The starting design is a 73-residue minibinder that lays two helices, joined by a short loop, against a mostly helical surface of the site-specific recombinase IntI4 from Gammaproteobacteria. All structures and outcomes described here come from computation, and none is measured.

Target sequence: MNKSPFLQHIIETMREKRYAKRTIEAYIYWIKFYINFHNKQHPAQLNDSDVETFLNFLVIKGKVAAQTQAGALNALSFLYKVIIEKPITLKLNFVRSQRQQKLPNAYLDIHCNKTIKLILNQCIMEKA

Starting binder sequence: SDAEEDLVDDMGLGYREMRMRQTREDAADTEREYGLGGPLGELFRARVAALLRAMQADYDEALADAERRRAAR

Here is the predicted structure of the unmutated complex.
């Protein structure tokens, strides 16, 4: 449960802008992670360098896949553009992950809302 | 650092929990949307249960890894 007034404001803003439920959940996850990484400093007090530090941390220490790092960047870009209203610059300098997400089957694609529908389609084909 | 490792571990576990909840919700929504019953519904529920078991096993492994890192300090 999100008890932060700031995070609740982000949720409400995204709902007003008609973002999908799963997109809101993903963005809140990354924004919370980012805030915790910076010792709970308010993002309005941080800048491009702090975003770069976090993205580097995700690859170097977090060993995240490229798709995962891109998700974090998308969430932080939204945060600074829409919520803080100080867009991050286009020239961020950070290590880009070269890791491929290991997805043993399509049903484990945690960023694709199609996983359950793919399972259903497979079941339909099997019973046909 | 130890604090950075704990943050990665804690957030990674939280992410896995979030995805399992989302999977259960999406499956329930899909059953309602398509009125899944009979042999098709049984197969669908079995496949979703298998997916959730695999996701739980991955979570348990990640938790065990996190506990080992903390114990090694």
């Amino acid at each position: 449960m999100n008890k932060s007034p700031f995070l609740q404001h982000i949720i409400e803003t995204m709902r007003e802008k008609r973002y999908a439920k799963r997109t809101i959940e993903a963005y809140i996850y990354w924004i919370k992670f980012y805030i915790n990484f910076h010792n709970k400093q308010h993002p309005a007090q941080l800048n491009d360098s702090d975003v770069e530090t976090f993205l580097n941390f995700l690859v170097i220490k977090g060993k995240v896949a490229a798709q995962t790092q891109a998700g974090a960047l998308n969430a932080l870009s939204f945060l600074y553009k829409v919520i803080i209203e100080k867009p991050i610059t286009l020239k961020l300098n950070f290590v880009r992950s070269q890791r491929q997400q290991k997805l043993p089957n399509a049903y484990l694609d945690i960023h694709c809302n199609k996983t359950i529908k793919l399972i259903l389609n497979q079941c339909i084909m099997e019973k046909a | 650092s130890d604090a950075e490792e704990d943050l990665v571990d804690d957030m990674g576990l939280g992410y896995r929990e979030m995805r399992m909840r989302q999977t259960r919700e999406d499956a329930a929504d899909t059953e309602r949307e398509y009125g899944l019953g009979g042999p098709l519904g049984e197969l669908f529920r079995a496949r979703v249960a298998a997916l959730l078991r695999a996701m739980q096993a991955d979570y348990d492994e990640a938790l065990a890894d996190a506990e080992r890192r903390r114990a090694a300090r």

The binder's first helix runs past the target's aromatic residues F57, F37, F33 and Y29, then forms salt bridges with target E25, R22 and K117. Its loop and second helix cover a largely nonpolar stretch of the target that includes I116, I119, L120, C123 and I124. Each round applies one or more binder swaps to the best design so far.

Round 1 is P39V+L51K, in the second helix. Binder P39 grazes target K127, and L51 rests on target Y107, L108 and I119. The modelled interface is far worse than that of the starting design, which is kept. The variant has no reliable placement on the target. A charged lysine among nonpolar neighbours is a plausible cause, though P39V may contribute.

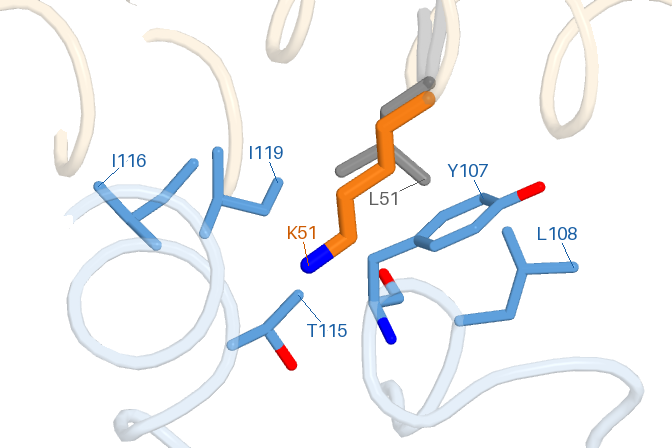
L51K near target Y107, L108 and I119, with the variant laid onto the earlier pose, the old side chain gray, the new one orange and target residues blue. Dashes in these pictures mark polar contacts in a single prediction; some don't hold up in repeat predictions, and the text doesn't count them.

Round 2 tries M11E+D26S+F44L. Binder M11 lies against target Y29 and F33, D26 pairs with target R22 and touches I116, and F44 covers target I116, I119 and L120. Predicted engagement drops sharply, and the swaps are discarded. E11 finds no lasting partner, S26 gives up the salt bridge while hydrogen bonding to target N113, and L44 falls short of I116. Glutamate seems a poor match for the aromatic patch, but the three effects cannot be separated.

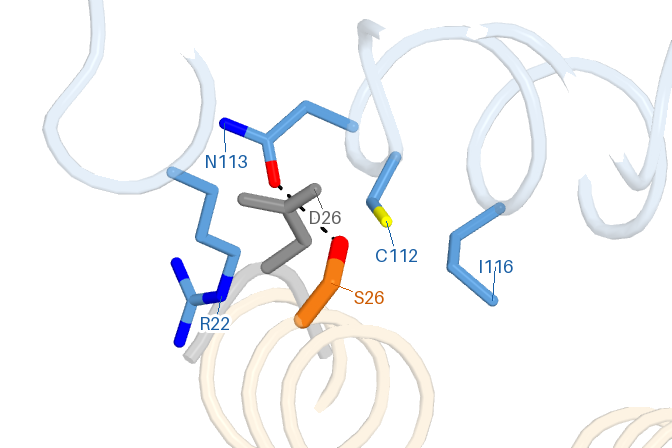
D26S with target R22, C112, N113 and I116.

Round 3 makes M18D+L40M. Binder M18 leans on target E25 and Y29, and L40 on target C123 and I124. This variant is expected to bind much less strongly and is set aside. No dependable pose emerges. Aspartate would bring a negative charge close to target E25, which looks more disruptive than exchanging leucine for methionine, although neither swap is tested alone.

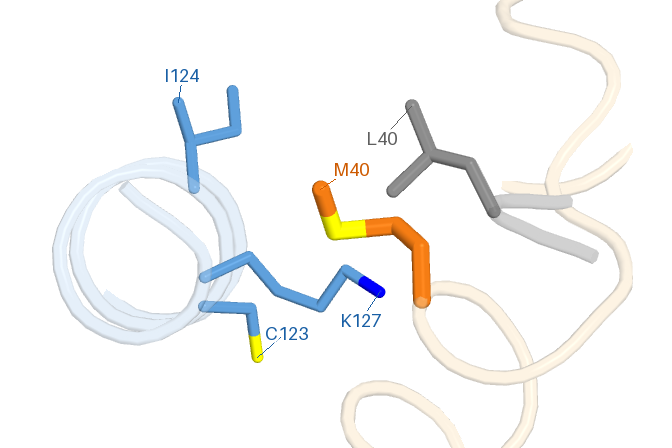
L40M with target C123, I124 and K127.

Round 4 is E4D+R19Q. Binder E4 touches target F57, while R19 only brushes target residues D109 to C112. The computed interaction is about the same, and the starting design stays. D4 still meets F57, and Q19 has no consistent contact. Neither original side chain appears essential here.

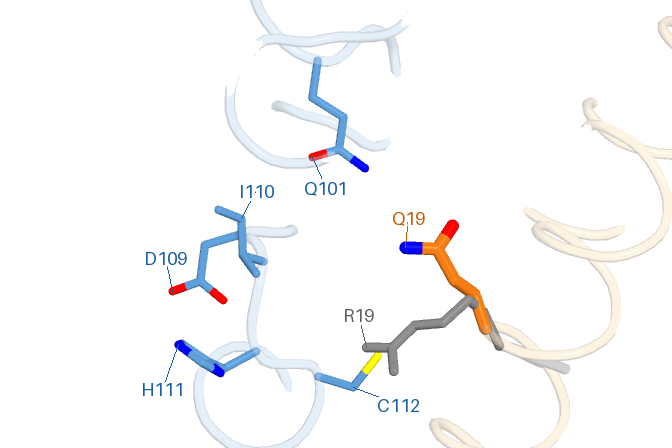
R19Q with target D109, I110, H111 and C112.

Round 5 tries G14N, at a first-helix position with no stable contact to the target. The modelled interface is better, and this becomes the best design so far. N14 only skims target Y29 and K32, so contacts explain little. Glycine is unfavourable within a helix, and replacing it may steady the binder.

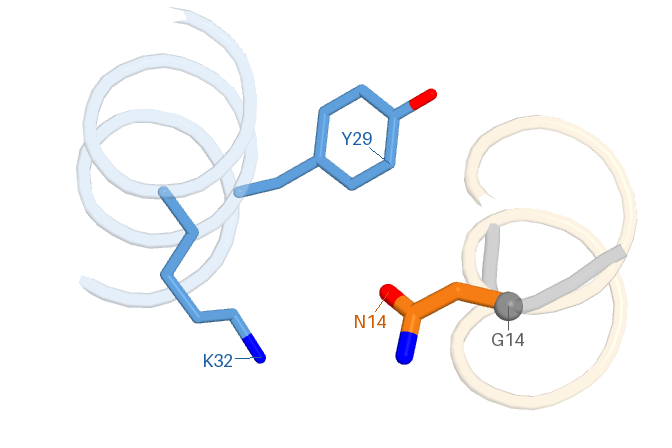
G14N with target Y29 and K32.

Round 6 combines T23A+L36R+R47A. Binder T23 grazes target C112 and I116, L36 in the loop sits on target L120, and R47 touches target C123 and pairs with E126. Predicted engagement is comparable to that of the best design so far, which is retained. The pose shifts: A23 has no regular partner, A47 meets target I116, and R36 takes over the salt bridge to E126. That handover may offset the loss of R47.

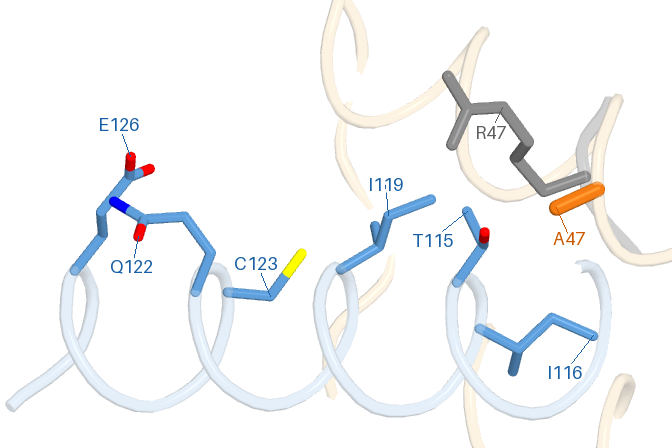
R47A with target I116, I119, C123 and E126.

Round 7 is Q22H+D26E. Binder Q22 contacts target R22 and hydrogen bonds to target E25, while D26 pairs with target R22 and touches N113 and I116. The variant is predicted to bind more strongly, and both swaps are carried forward. H22 keeps the bond to target E25, E26 keeps the salt bridge, and both now reach target C112. Binder Y15 also gains target W30 and T68. A ring and a longer acid probably fill this site better while preserving its polar pairings, but the gain belongs to the two together.

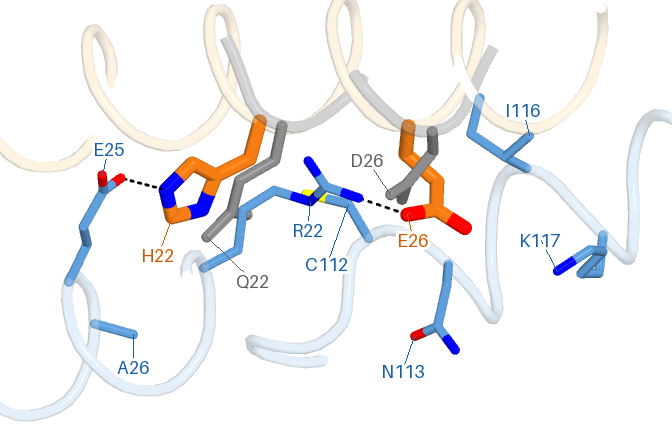
Q22H+D26E with target R22, E25, C112, N113 and I116.

Round 8 makes L51W. In the current design, binder L51 is only in light contact with target T115 and I119. The modelled interaction is about equally strong, so the swap is not adopted. W51 lies against target P104, T115 and I119. There seems to be room for a large nonpolar group here, but little reward for supplying one.

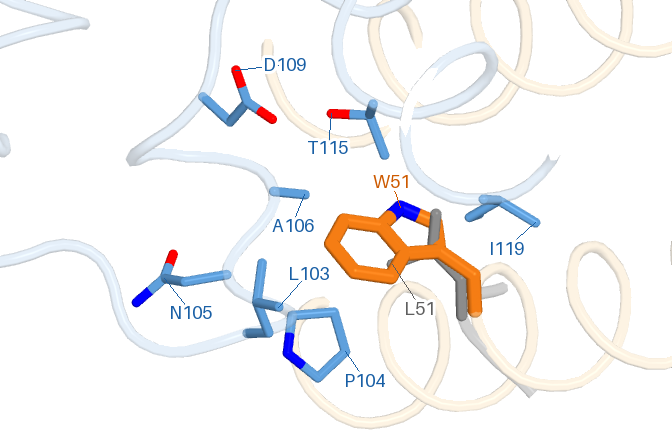
L51W with target P104, T115 and I119.

Round 9 tries R19P+L40G. Binder R19 hydrogen bonds to the backbone of target D109, and L40 covers target C123 and I124. The computed interface is far worse than that of the best design so far, and the pair is dropped. The variant cannot be placed with confidence. Proline tends to break a helix, while glycine loosens one and removes the leucine's packing, so either could be responsible.

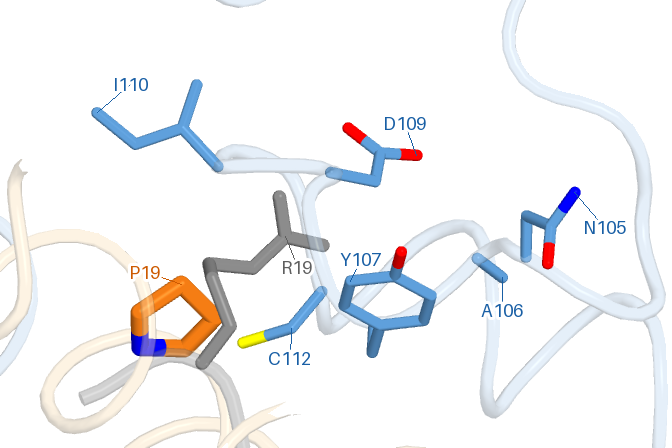
R19P with target Y107, D109, I110 and C112.

Round 10 is L7H+T23L. Binder L7 nestles against target F33, N36 and F37, and T23 is at the fringe of target C112 and I116. Predicted engagement is reduced, and neither swap is kept. L23 gains packing on target C112, T115 and I116, but H7 only skims F33. Losing leucine from the aromatic patch may cost more than the new packing returns.

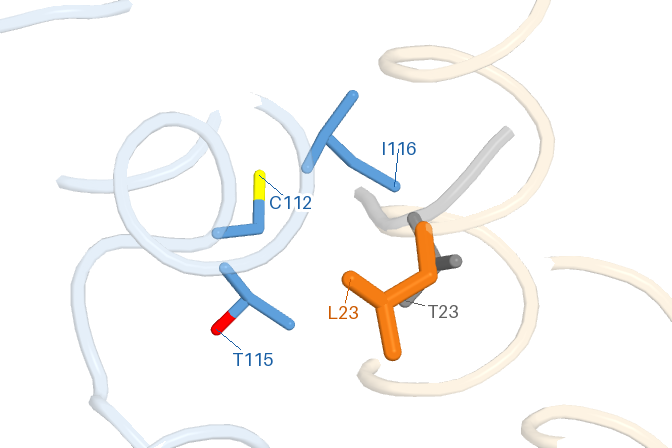
T23L with target C112, T115 and I116.

Round 11 makes R16Y+Y34Q. Binder R16 has no persistent target contact, and Y34 lies over target K117 and L120. Binding is expected to be much weaker, leaving the best design so far in place. Y16 finds no partner either, and Q34 keeps only L120. Glutamine probably covers this spot less well than an aromatic ring, though so small a change in contacts does not fully explain the drop.

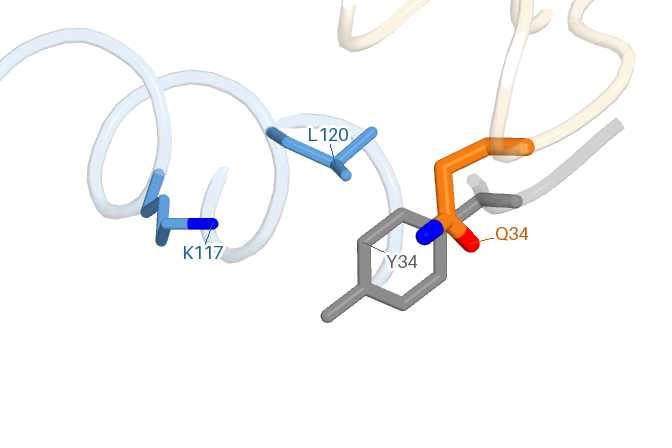
Y34Q with target K117 and L120.

Round 12 tries E26A+L36V. Binder E26 pairs with target R22 and touches C112, N113 and I116, while L36 rests on target L120. The modelled interaction is greatly weakened, and the variant is discarded. It has no trustworthy pose. Losing the salt bridge is a likely cause: round 2 also removes this acid and fares similarly, whereas round 6 tolerates a change at position 36. Neither round isolates the effect, however.

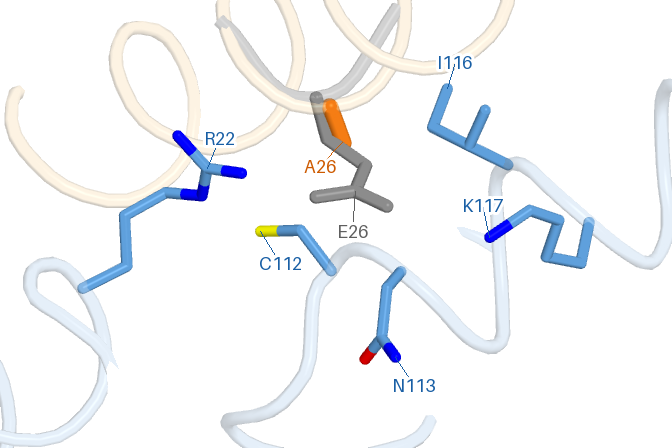
E26A near target R22, C112, N113 and I116, with the variant laid onto the earlier pose.

Round 13 is V8R+G12L+R19M. Binder V8 touches target F57 and G62, G12 hardly meets target Y29, and R19 bonds to the backbone of target D109. The predicted interface is better, and all three swaps enter the best design so far. L12 settles among target W30, F33, F57, G62 and V64, R8 lies against target F37 and F57, and M19 meets target I110. Binder Y15 gains hydrogen bonds to target W30 and D109, while L7 loses its packing. Filling a nonpolar pocket that glycine left empty is an appealing explanation, but G12L is not tested alone.

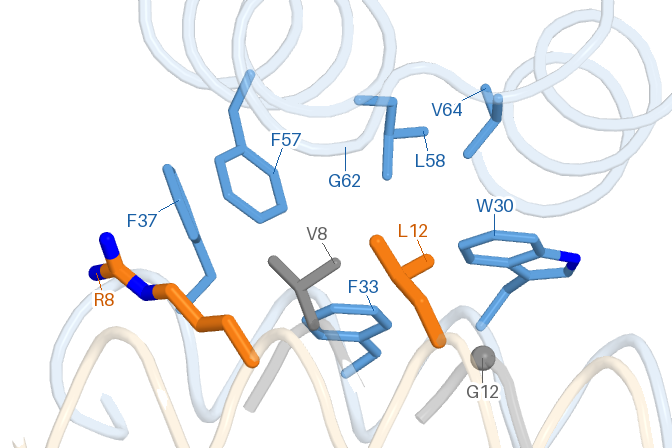
V8R+G12L with target W30, F33, F37, F57, G62 and V64.

Round 14 makes R8V, restoring the original residue where the binder's arginine lies on target F37 and F57. Computed engagement is reduced, so R8 stays. V8 touches target F33 and F57, but binder L12 loses F57, and binder D58 loses its polar links to target R99 and Q101. This isolates a contribution from R8, whose long side chain may suit the aromatic rings and help hold the overall pose.

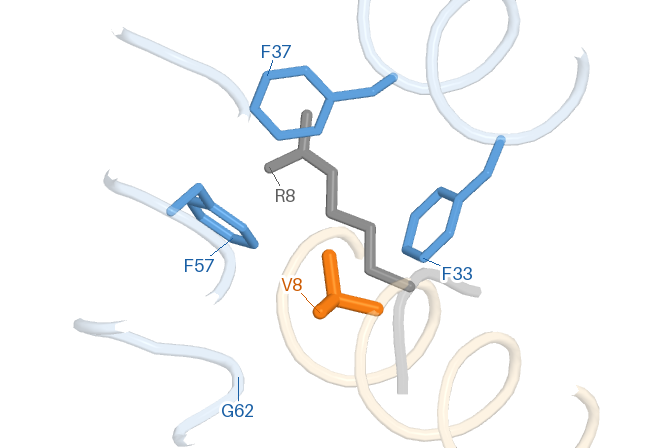
R8V with target F33, F37, F57 and G62.

Round 15 tries Y15A. Binder Y15 touches target Y29, W30, T68 and D109, hydrogen bonding to W30 and D109. The variant is predicted to bind about as strongly, and the tyrosine is retained. A15 still meets Y29 and W30, while binder R16 gains hydrogen bonds to the backbone of target G62 and K63. These may compensate, or the tyrosine may matter less than its contacts suggest.

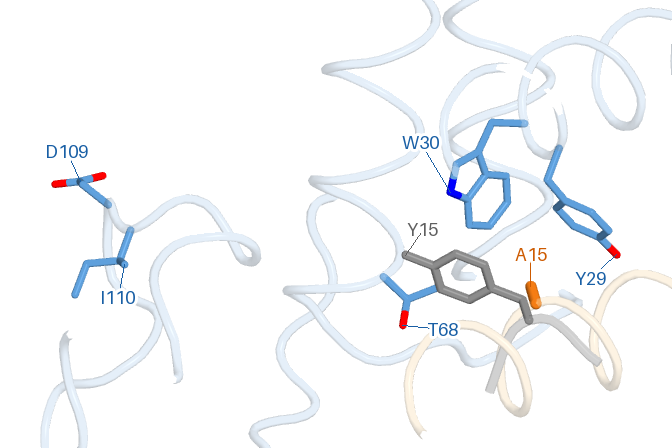
Y15A with target Y29, W30, T68 and D109.

Round 16 is L40Y, where the binder's leucine sits on target C123 and I124. The modelled interaction is essentially preserved, and the design stays as it is. Y40 keeps I124 and trades C123 for target L120. The site seems open enough for either bulky side chain.

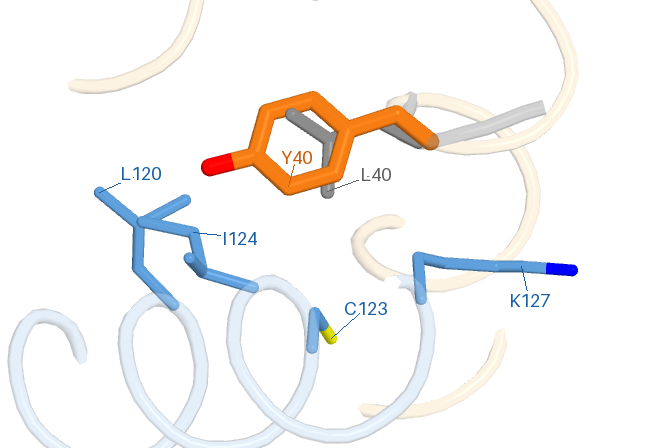
L40Y with target L120, C123 and I124.

Round 17 makes E4K+F44M. Binder E4 now just grazes target N39, and F44 covers target I116, I119 and L120. The computed interface is about equal to that of the best design so far, so neither swap is taken. K4 hydrogen bonds to N39, and M44 touches target I119, L120 and C123. Methionine appears to supply enough nonpolar surface to stand in for the ring.

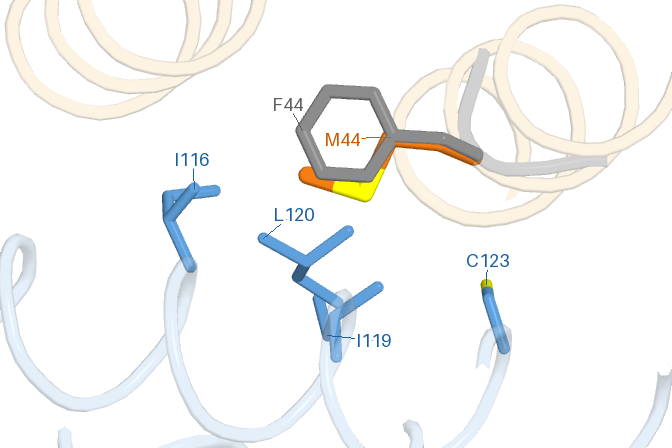
F44M with target I116, I119, L120 and C123.

The best design overall comes from round 13 and carries V8R+G12L+G14N+R19M+Q22H+D26E. Its interface is modelled with confidence and is predicted to be far better than the starting one.

Final binder sequence: SDAEEDLRDDMLLNYREMMMRHTREEAADTEREYGLGGPLGELFRARVAALLRAMQADYDEALADAERRRAAR

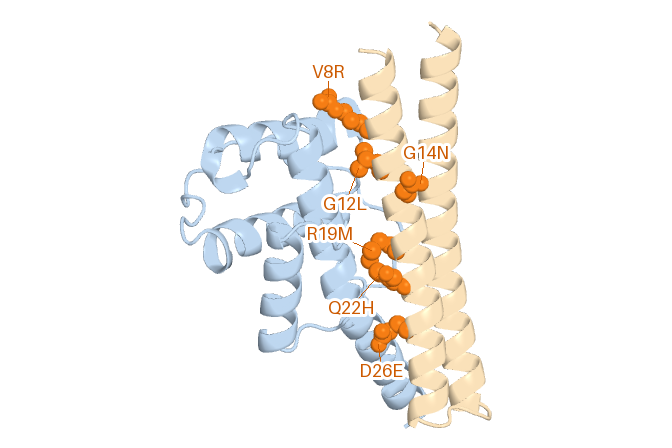
The final complex, with the target pale blue, the binder pale orange and side chains that differ from the start as orange spheres.

The predictions favor a binder that covers two nonpolar patches and keeps the polar pairings between them. At the target's aromatic patch, from Y29 and W30 to F33, F37 and F57, they favor nonpolar side chains at binder positions 11 and 12 and arginine over valine at 8. Nearby, asparagine is preferred to glycine at 14. In the middle, the favored combination is binder H22, bonding to target E25, and binder E26, pairing with target R22. Along the target helix from I116 to I124, the favored design keeps binder Y34 and sizeable nonpolar residues at 40 and 44, with an arginine within reach of target E126. There is some latitude, since variants with alanine at binder position 15, tyrosine at 40, methionine at 44 or tryptophan at 51 come out about even.

The predictions argue against acids at binder positions 11 and 18, lysine at 51, removing the acid at 26, replacing Y34 with glutamine, and putting proline or glycine within the helices. Each of these warnings comes from swaps made in combination, so they are less certain than the single-swap evidence for R8 and N14.